Researcher: Which residue should I look at first on this target, an HMA domain-containing protein from an unclassified Acidobacteriota? Its sequence, possibly one domain of the full protein, is: MSRFTHLLATLGFRRVVPGREEMTATALLADREFLVPNMVCEGCAEKIAGALTSMPGVREITSKVAKKRIRVRYEPGKVQEHQLKDALTKIGFTALDAPENT
The starting binder is a nanobody of 120 residues: QVQLQESGGGLVQAGGSLRLSCAASGSIYRINGMGWYRQAPGKQRELVAAIYSKGTTHYANSVKGRFTISRDNAANTVYLQMNSLKPEDTAVYYCNVFALDSPYYGLRYWGQGTQVTVSS

Predicted structure:
């Protein structure tokens, strides 16, 4: 067992176990960052998190209000990128592509 | 860091009742949603019931009228009352919680699962 597996546990990443420990699915997650120009306050970030929570494939959400960015980690087998964008549009937020290398 | 403590599973006769509980503890700013999923052998995991922070509930069609989800906000605990149990309800039931540790960061947590077995 590698030291990296141990380090992840010590950082507080408690993983879901769908009946098998090797089925944590962390290696199969998509990781996307979106620019959300009209996310202007903490309340906006909370509303965005609320909209994405109803999609079971969404695993992790990070919001940086000052930079107008959200980061979403999700299971691509359960939810697609366009569904994330559509969910935000329904509650009045625009999500634009924000590739990590830019 | 959120920990989930599940309880209430077991063996029950058809027509019987069980109540599942799941308590969330740890560093919690807000819980956006809590719910229960189940997985029977050889089947995909399916949503059973969910309850959201505004009190809205959702149920799978197969359990409507028999199962009731509720939560105790002060204890960060979700309950699933399962009545009129049938053998096809036999599965491992998983608590699911989406919790924020700040306005800026949220993570989905799953319980370890509790076995529910309904005998005929």
């Amino acid at each position: 067992m590698s030291r990296f597996t141990h380090l992840l546990a010590t950082l507080g990443f408690r993983r879901v176990v769908p009946g098998r420990e090797e089925m944590t699915a962390t290696a199969l997650l998509a990781d996307r960052e979106f620019l959300v120009p009209n996310m202007v306050c903490e309340g906006c970030a909370e509303k965005i998190a609320g909209a994405l929570t109803s999609m079971p494939g969404v695993r992790e959400i990070t919001s940086k209000v000052a930079k107008k960015r959200i980061r979403v980690r999700y299971e691509p087998g359960k939810v697609q990128e366009h569904q994330l964008k559509d969910a935000l549009t329904k509650i009045g937020f625009t999500a634009l592509d924000a590739p990590e290398n830019t | 860091q959120v920990q989930l403590q599940e309880s209430g599973g077991g063996l029950v006769q058809a027509g019987g009742s069980l109540r599942l509980s799941c308590a969330a503890s740890g560093s919690i700013y807000r819980i956006n949603g809590m719910g229960w999923y189940r997985q029977a052998p050889g089947k995909q995991r399916e949503l059973v019931a969910a309850i959201y922070s505004k009190g809205t509930t959702h149920y799978a069609n197969s359990v409507k009228g028999r199962f009731t989800i509720s939560r105790d906000n002060a204890a960060n605990t979700v309950y699933l009352q399962m009545n009129s149990l049938k053998p096809e309800d036999t599965a491992v039931y998983y608590c699911n919680v989406f919790a924020l540790d700040s306005p800026y960061y949220g993570l989905r947590y799953w319980g370890q699962g509790t076995q529910v077995t309904v005998s005929s």

Modeller: Start with the target's E46, a helix glutamate whose negative charge draws two neighbours in the binder's CDR1: Y29 hydrogen-bonds to it and R30 forms a salt bridge. CDR3 does most of the remaining work. Its Y104 and Y105 reach the target's E42 and E60, its R108 holds the loop around P56, and its backbone pairs with the target strand at R59, I61 and S63. Residues are counted straight along each chain, not by an antibody scheme. Every verdict on binding here is a prediction drawn from a modelled interface, and the structures are computed too; nothing has been measured.

Researcher: The first round pairs Y29R in CDR1 with F98L in CDR3. Up, down or flat: predicted binding after both?

Modeller: Down, by a wide margin in the prediction. In the working design, Y29 bonds to and packs against the target's E46, while F98 packs on T53 and I61. Neither new side chain can be placed reliably, so the contacts don't explain the loss, and it can't be assigned to either substitution. The working design stays as it started.

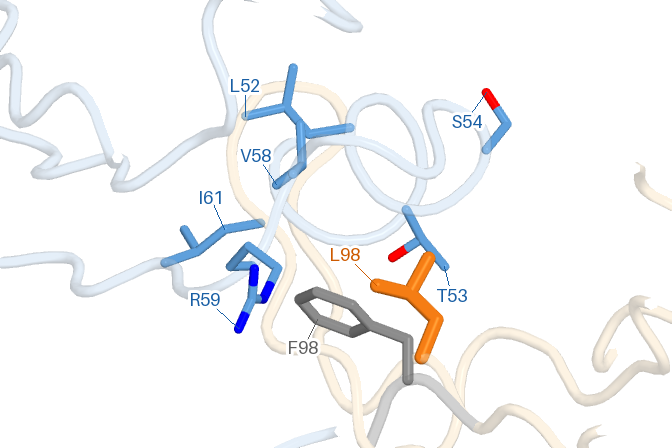
F98L laid onto the earlier design's pose, with the old side chain gray, the new one orange and target residues including T53 and I61 blue. Only one of the repeated predictions is pictured each time, with dashes for its possible hydrogen bonds; a bond that most other predictions lack is treated as absent in the text.

Researcher: Next is P103K, also in CDR3 and close to two target glutamates. Briefly: P103K and predicted binding?

Modeller: Impairs it, severely, by prediction. P103 packs on the target's E42 and E46. A lysine there might be expected to attract both acids, but the model gives it no dependable position. Perhaps its charge doesn't make up for the compact, rigid proline. The substitution is dropped.

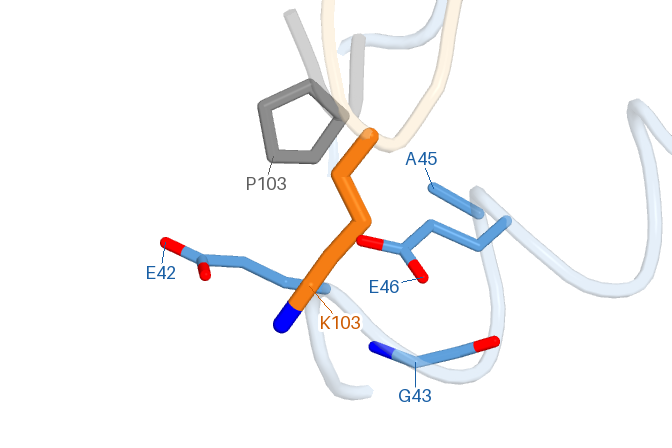
P103K laid onto the earlier design's pose, beside the target's E42 and E46.

Researcher: Now F98M on its own. Tell me whether it affects how the binder is predicted to bind.

Modeller: It seems to: predicted binding weakens, though not drastically. F98 is an aromatic side chain lying on the target's T53 and I61. Methionine is also nonpolar but is flexible and has no ring, which may make it a poorer fit. Its modelled position is uncertain, so that is only an inference. F98 stays.

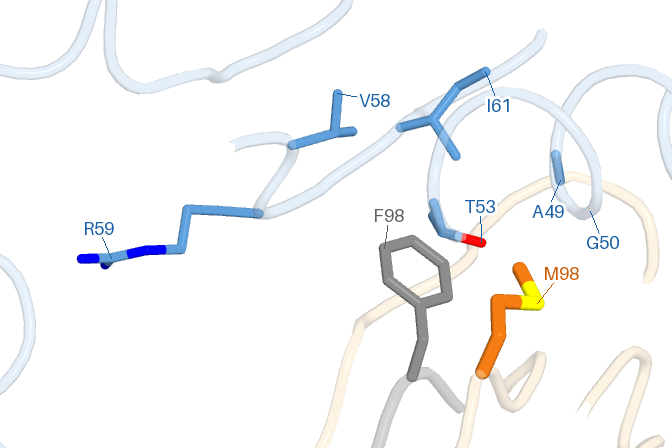
F98M near the target's T53 and I61.

Researcher: Y105 sits in the middle of CDR3. What's the likely effect of Y105N?

Modeller: Likely a large loss in binding. Y105 hydrogen-bonds to the target's E60 and packs on E60 and T62. Asparagine is polar but much smaller and has no ring, so it probably can't do both jobs. The model doesn't settle on a position for it. Y105 stays.

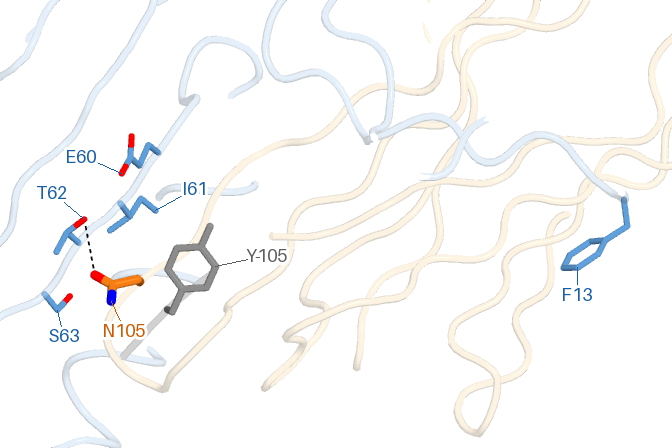
Y105N facing the target's E60 and T62.

Researcher: The same position again, with serine. What does Y105S do to the predicted strength of the complex?

Modeller: Weakens it greatly, according to the prediction. Serine keeps a hydroxyl group but loses the aromatic ring that carries it out to E60 and T62. A hydroxyl on so short a side chain is probably not enough. Where the serine ends up is unclear, and the working design is unchanged.

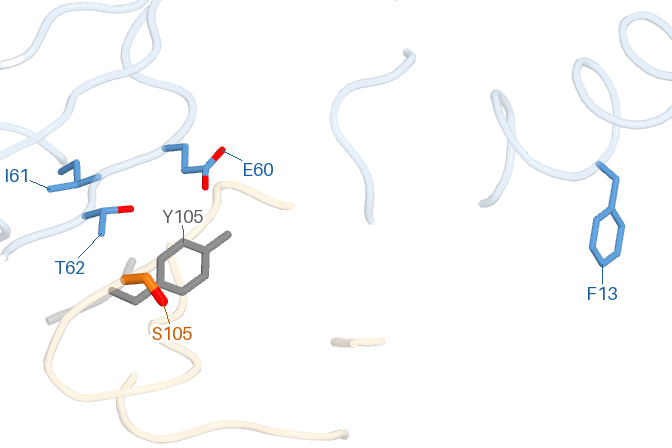
Y105S facing the target's E60 and T62.

Researcher: Back to CDR1, where G33 has no side chain and only grazes the target's T53. Would G33L disrupt predicted binding?

Modeller: No, it is predicted to enhance binding. L33 now packs on T53, and the binder shifts somewhat in its pose. The likely reason is simple: leucine adds nonpolar surface where glycine had none. G33L is carried forward, so the working design now has L33.

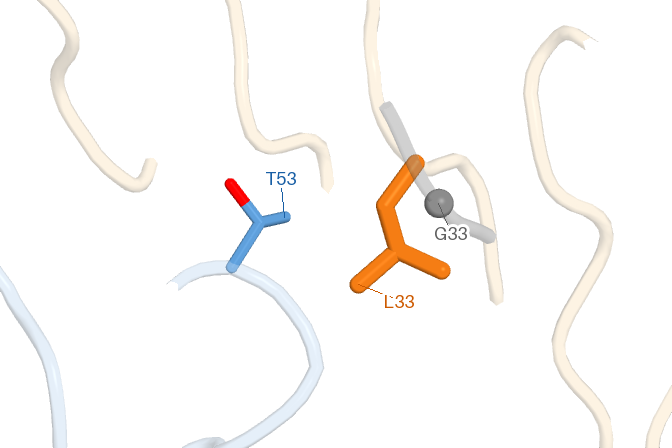
G33L at the target's T53.

Researcher: On that design, two CDR3 substitutions come together: F98M and Y104M. Up, down or flat for predicted binding?

Modeller: Down, by prediction. M98 still packs on the target's T53 but loses I61. M104 keeps its backbone hydrogen bond to S63 and its packing on E42 and S63, but gives up Y104's hydrogen bond to E42 and its contact with V65. The pose also shifts, and N32 and L33 come away from T53. F98M alone lowered the prediction earlier, so it may contribute here; Y104M's share is unknown. Neither is kept.

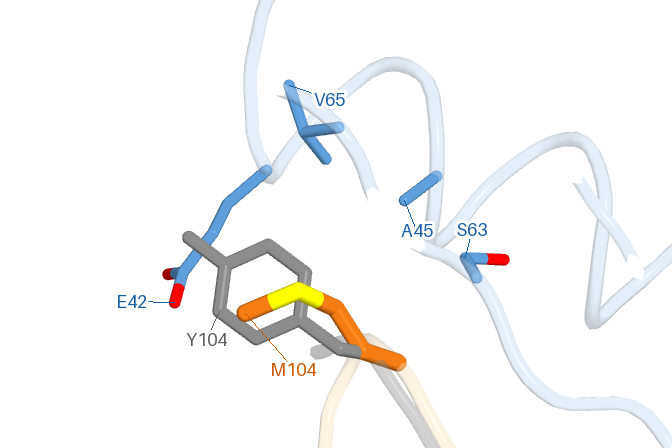
Y104M near the target's E42, S63 and V65.

Researcher: Next, R30H in CDR1 with G106A in CDR3. Briefly: this pair and predicted binding?

Modeller: Impairs it badly, the prediction says. R30's salt bridge with the target's E46 disappears, and H30 finds no lasting partner. A106 keeps the backbone hydrogen bond to I61 and even adds packing there. Histidine is mostly uncharged at neutral pH, so a lost charge pairing may matter, but the pair can't be separated. Both are dropped.

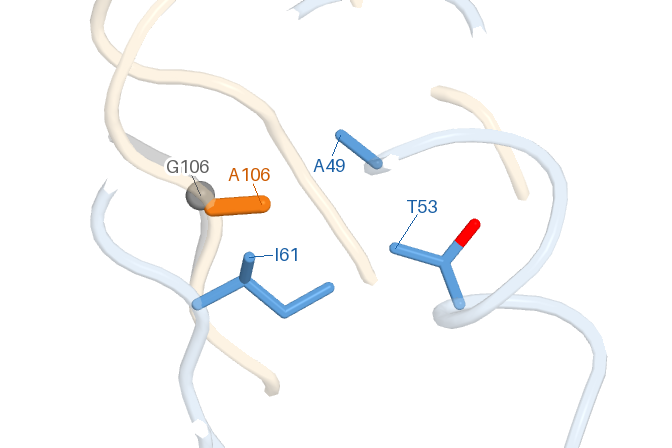
G106A beside the target's I61 and T53.

Researcher: This round reverses the earlier gain with L33G and adds G106K. Tell me whether the pair affects predicted binding.

Modeller: It seems to: predicted binding weakens sharply. L33 had been packing on the target's T53, and G106 had been bonding through its backbone to I61. The model is unsure of both replacements, so it doesn't show how the loss arises or how it divides. L33 and G106 remain.

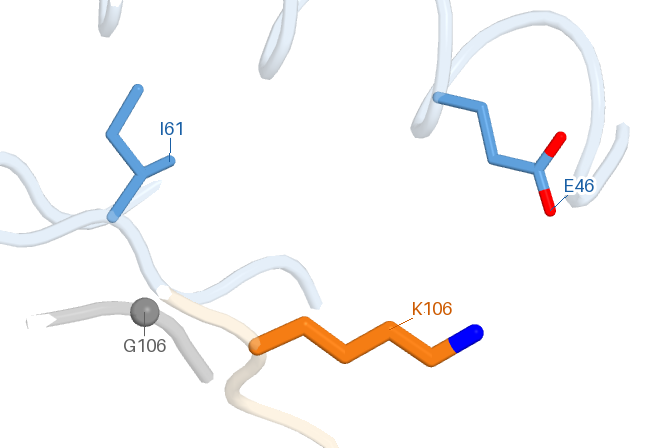
G106K near the target's E46 and I61.

Researcher: P103K returns, now with L33 in place. What's its likely effect?

Modeller: Likely a large loss in binding, even though K103 is now modelled in a salt bridge with the target's E42. P103's packing on E46 is gone, the pose shifts, and Y105 no longer packs on T62. One new charge pairing apparently doesn't pay for those losses. P103 stays.

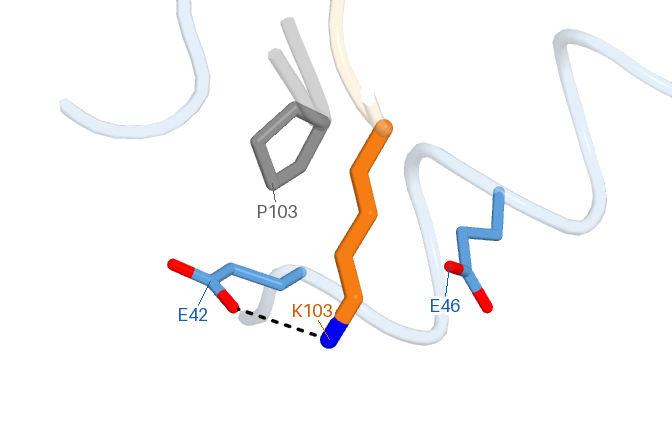
P103K with the target's E42 and E46.

Researcher: Y105M puts a long nonpolar side chain at the CDR3 tyrosine. What does it do to the predicted strength of the complex?

Modeller: Weakens it greatly, by prediction. Methionine has length, but it can't replace the hydroxyl that lets Y105 hydrogen-bond to the target's E60, nor the ring that packs on E60 and T62. That probably matters, although the new side chain's placement is in doubt. Y105 stays.

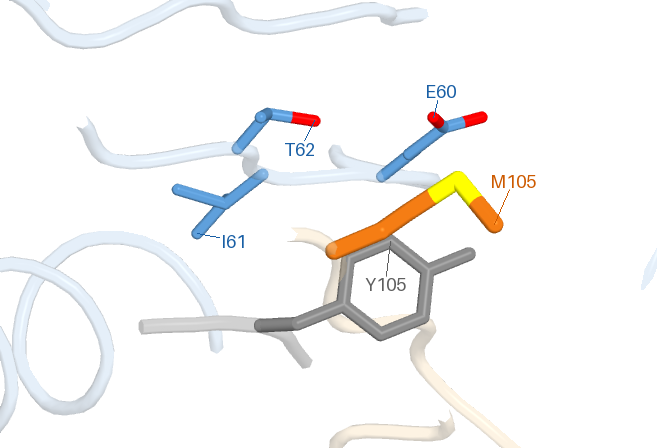
Y105M by the target's E60 and T62.

Researcher: R108K, near the end of CDR3, keeps the positive charge. Would it disrupt predicted binding?

Modeller: Yes, binding is predicted to be heavily disrupted. R108's side chain hydrogen-bonds to the target's backbone at T53, M55, P56 and V58, and it packs on P56 and R59. Lysine has the charge but can form fewer hydrogen bonds, a likely reason for the loss. No trustworthy position emerges for K108, and R108 is kept.

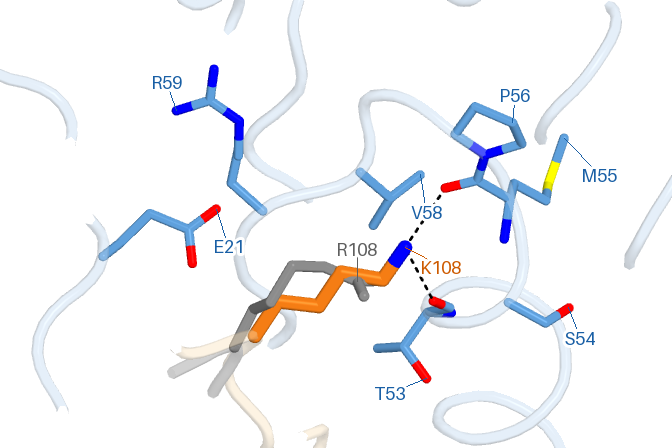
R108K at the target loop containing T53, M55, P56 and V58.

Researcher: Y52F in CDR2 now joins Y105S in CDR3. Up, down or flat for predicted binding?

Modeller: Down, by prediction. F52 packs on the target's S54 just as Y52 did. S105 merely grazes I61 and T62, losing the bond to E60, while Y104 loses its packing on S63. Y105S was harmful alone on the starting design, so it is the likelier source, but Y52F isn't cleared. Neither is carried forward.

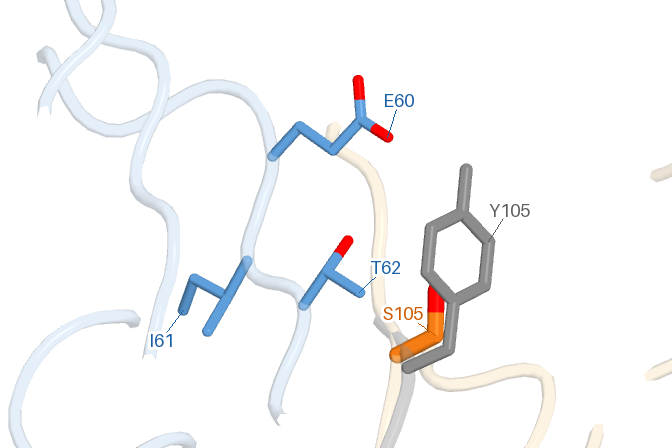
Y105S near the target's E60, I61 and T62.

Researcher: L107 packs on the target's E60. Briefly: L107E and predicted binding?

Modeller: Impairs it, by prediction. E107 gains a salt bridge with the target's R15 but still lies against E60, another negative charge. That repulsion may outweigh the new attraction. The pose also shifts, and the binder's framework R45 loses a salt bridge with the target's E22. L107 stays.

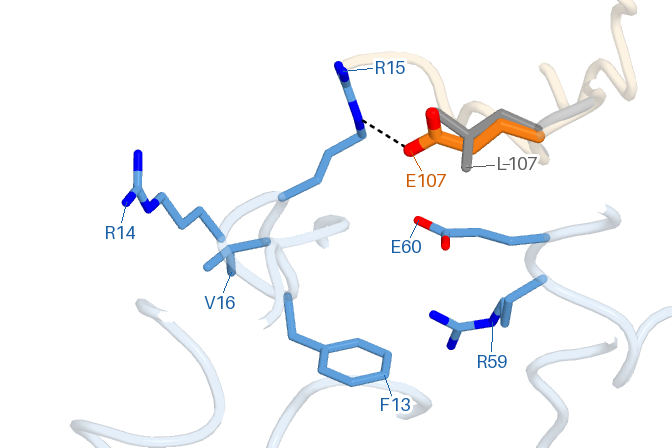
L107E between the target's R15 and E60.

Researcher: Y105W keeps an aromatic ring. Tell me whether it affects predicted binding.

Modeller: It seems to: predicted binding weakens by a wide margin. So an aromatic ring alone doesn't appear to be enough. Tryptophan is bulkier than tyrosine and lacks its hydroxyl, and either difference could hurt beside E60. The model can't say where W105 sits, and Y105 stays.

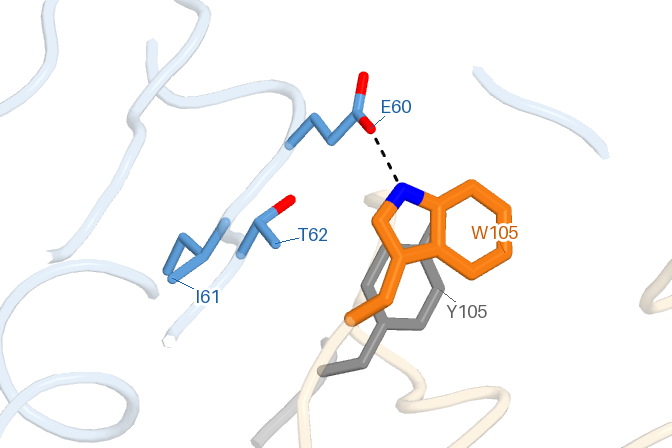
Y105W beside the target's E60, I61 and T62.

Researcher: Here Y29N in CDR1 comes with L107W in CDR3. What's the likely effect?

Modeller: Likely a large loss in binding. Y29's hydrogen bond and packing at the target's E46 are at stake, as is L107's packing on E60. Neither newcomer has a settled position, so the contacts leave both the cause and each substitution's share open. Y29 and L107 remain.

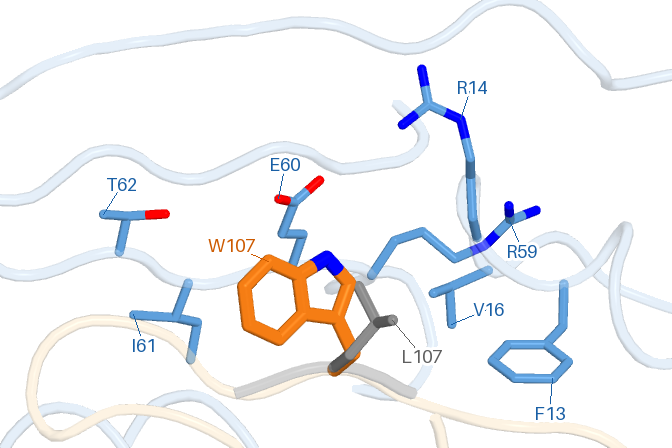
L107W laid onto the earlier design's pose, near the target's R59 and E60.

Researcher: R30K swaps one positive charge for another at the target's E46. What does it do to the predicted strength of the complex?

Modeller: Strengthens it, by prediction. K30 forms the same kind of salt bridge with E46 that R30 did. The listed contacts are alike, so they don't explain the gain; they show only that the charge pairing survives. R30K is carried forward beside L33.

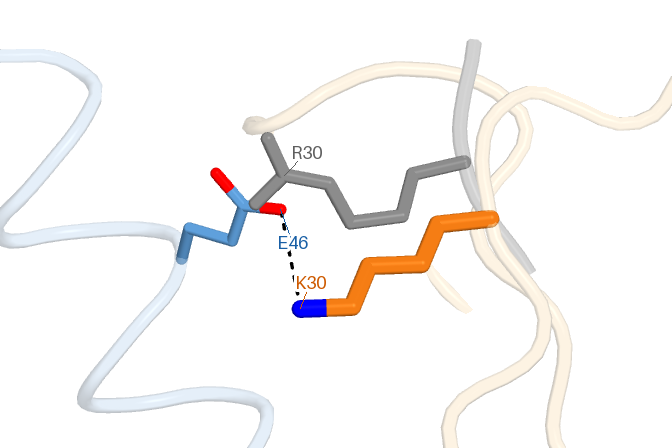
R30K at the target's E46.

Researcher: The next pair is Y104L with L107I, both in CDR3. Would it disrupt predicted binding?

Modeller: No, it is predicted to enhance binding. L104 gives up Y104's hydrogen bond to the target's E42 and its packing on A45 and V65, but keeps packing on E42 and the backbone bond to S63. I107 only skims R59 and E60. F98 leaves V58 and I61, while L100 now packs on E46 and W110 on P56. Those new nonpolar contacts may compensate, but the balance is uncertain and the credit is shared. Both substitutions are carried forward.

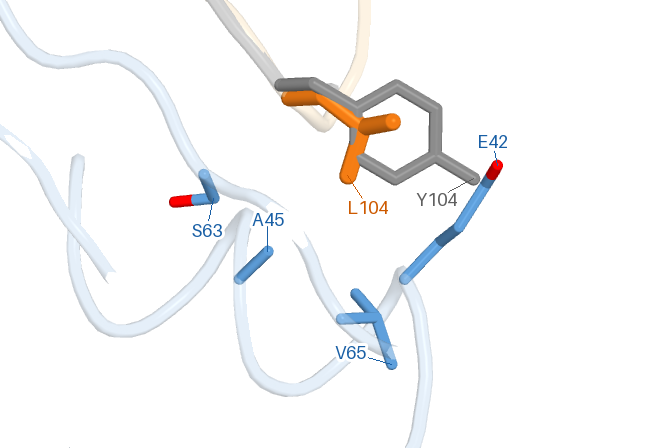
Y104L near the target's E42, A45, S63 and V65.

Researcher: P103K once more, on this latest design. Up, down or flat for predicted binding?

Modeller: Down, and far down, by prediction. P103 packs on the target's E42; K103 makes only slight contact with S63 and has no salt bridge. L100 also loses E46, although F98 regains I61. As before, lysine's charge seems a poor exchange for proline. The substitution is dropped.

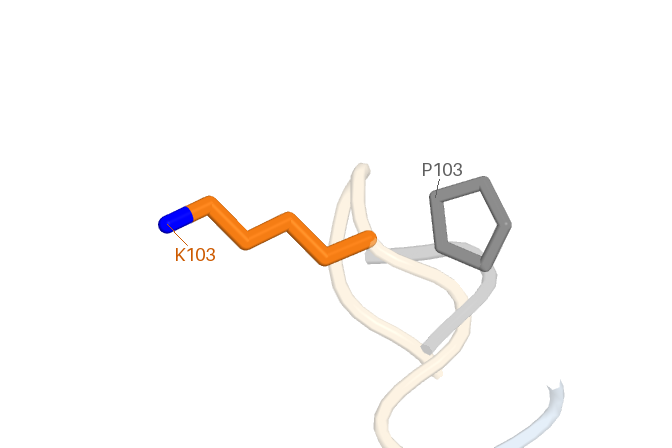
P103K, with the old binder laid onto the new pose and no target residue close enough to be drawn.

Researcher: Which design stands at the end?

Modeller: The one carrying G33L, R30K, Y104L and L107I, predicted to bind far better than the start: QVQLQESGGGLVQAGGSLRLSCAASGSIYKINLMGWYRQAPGKQRELVAAIYSKGTTHYANSVKGRFTISRDNAANTVYLQMNSLKPEDTAVYYCNVFALDSPLYGIRYWGQGTQVTVSS

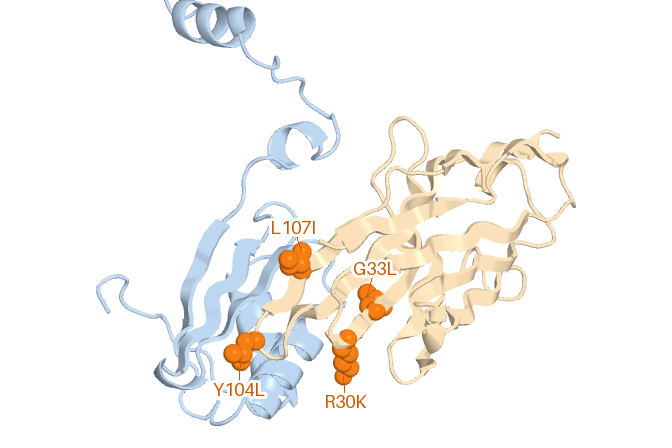
The whole final complex, with the target pale blue, the binder pale orange and the side chains changed from the start shown as orange spheres.

Researcher: So what does this target want from a binder?

Modeller: The predictions favor a positive charge at binder position 30 for the target's E46, with lysine ahead of arginine. Histidine failed there, but only alongside G106A. Y29 also serves E46, and both rounds that replaced it lost, each with a second substitution. At 33, a nonpolar leucine that covers T53 is favored over glycine.

In CDR3, keep tyrosine at 105: it bonds to E60 and packs on T62, and asparagine, serine, methionine and tryptophan all fell short. Keep arginine at 108 for its many bonds to the target's loop backbone; lysine's charge alone wasn't enough. Keep proline at 103, where lysine lost on three different designs, even when it paired with E42. Phenylalanine at 98 is favored over methionine.

Position 104 can apparently give up its tyrosine for leucine, and 107 its leucine for isoleucine, but those were only seen together. Avoid a negative charge at 107, next to E60. Glycine at 106 is the cautious choice, since alanine and lysine were tried only in losing pairs. The broad lesson is that a charge facing this acidic surface helps only where it fits, and shouldn't displace a side chain that already packs well.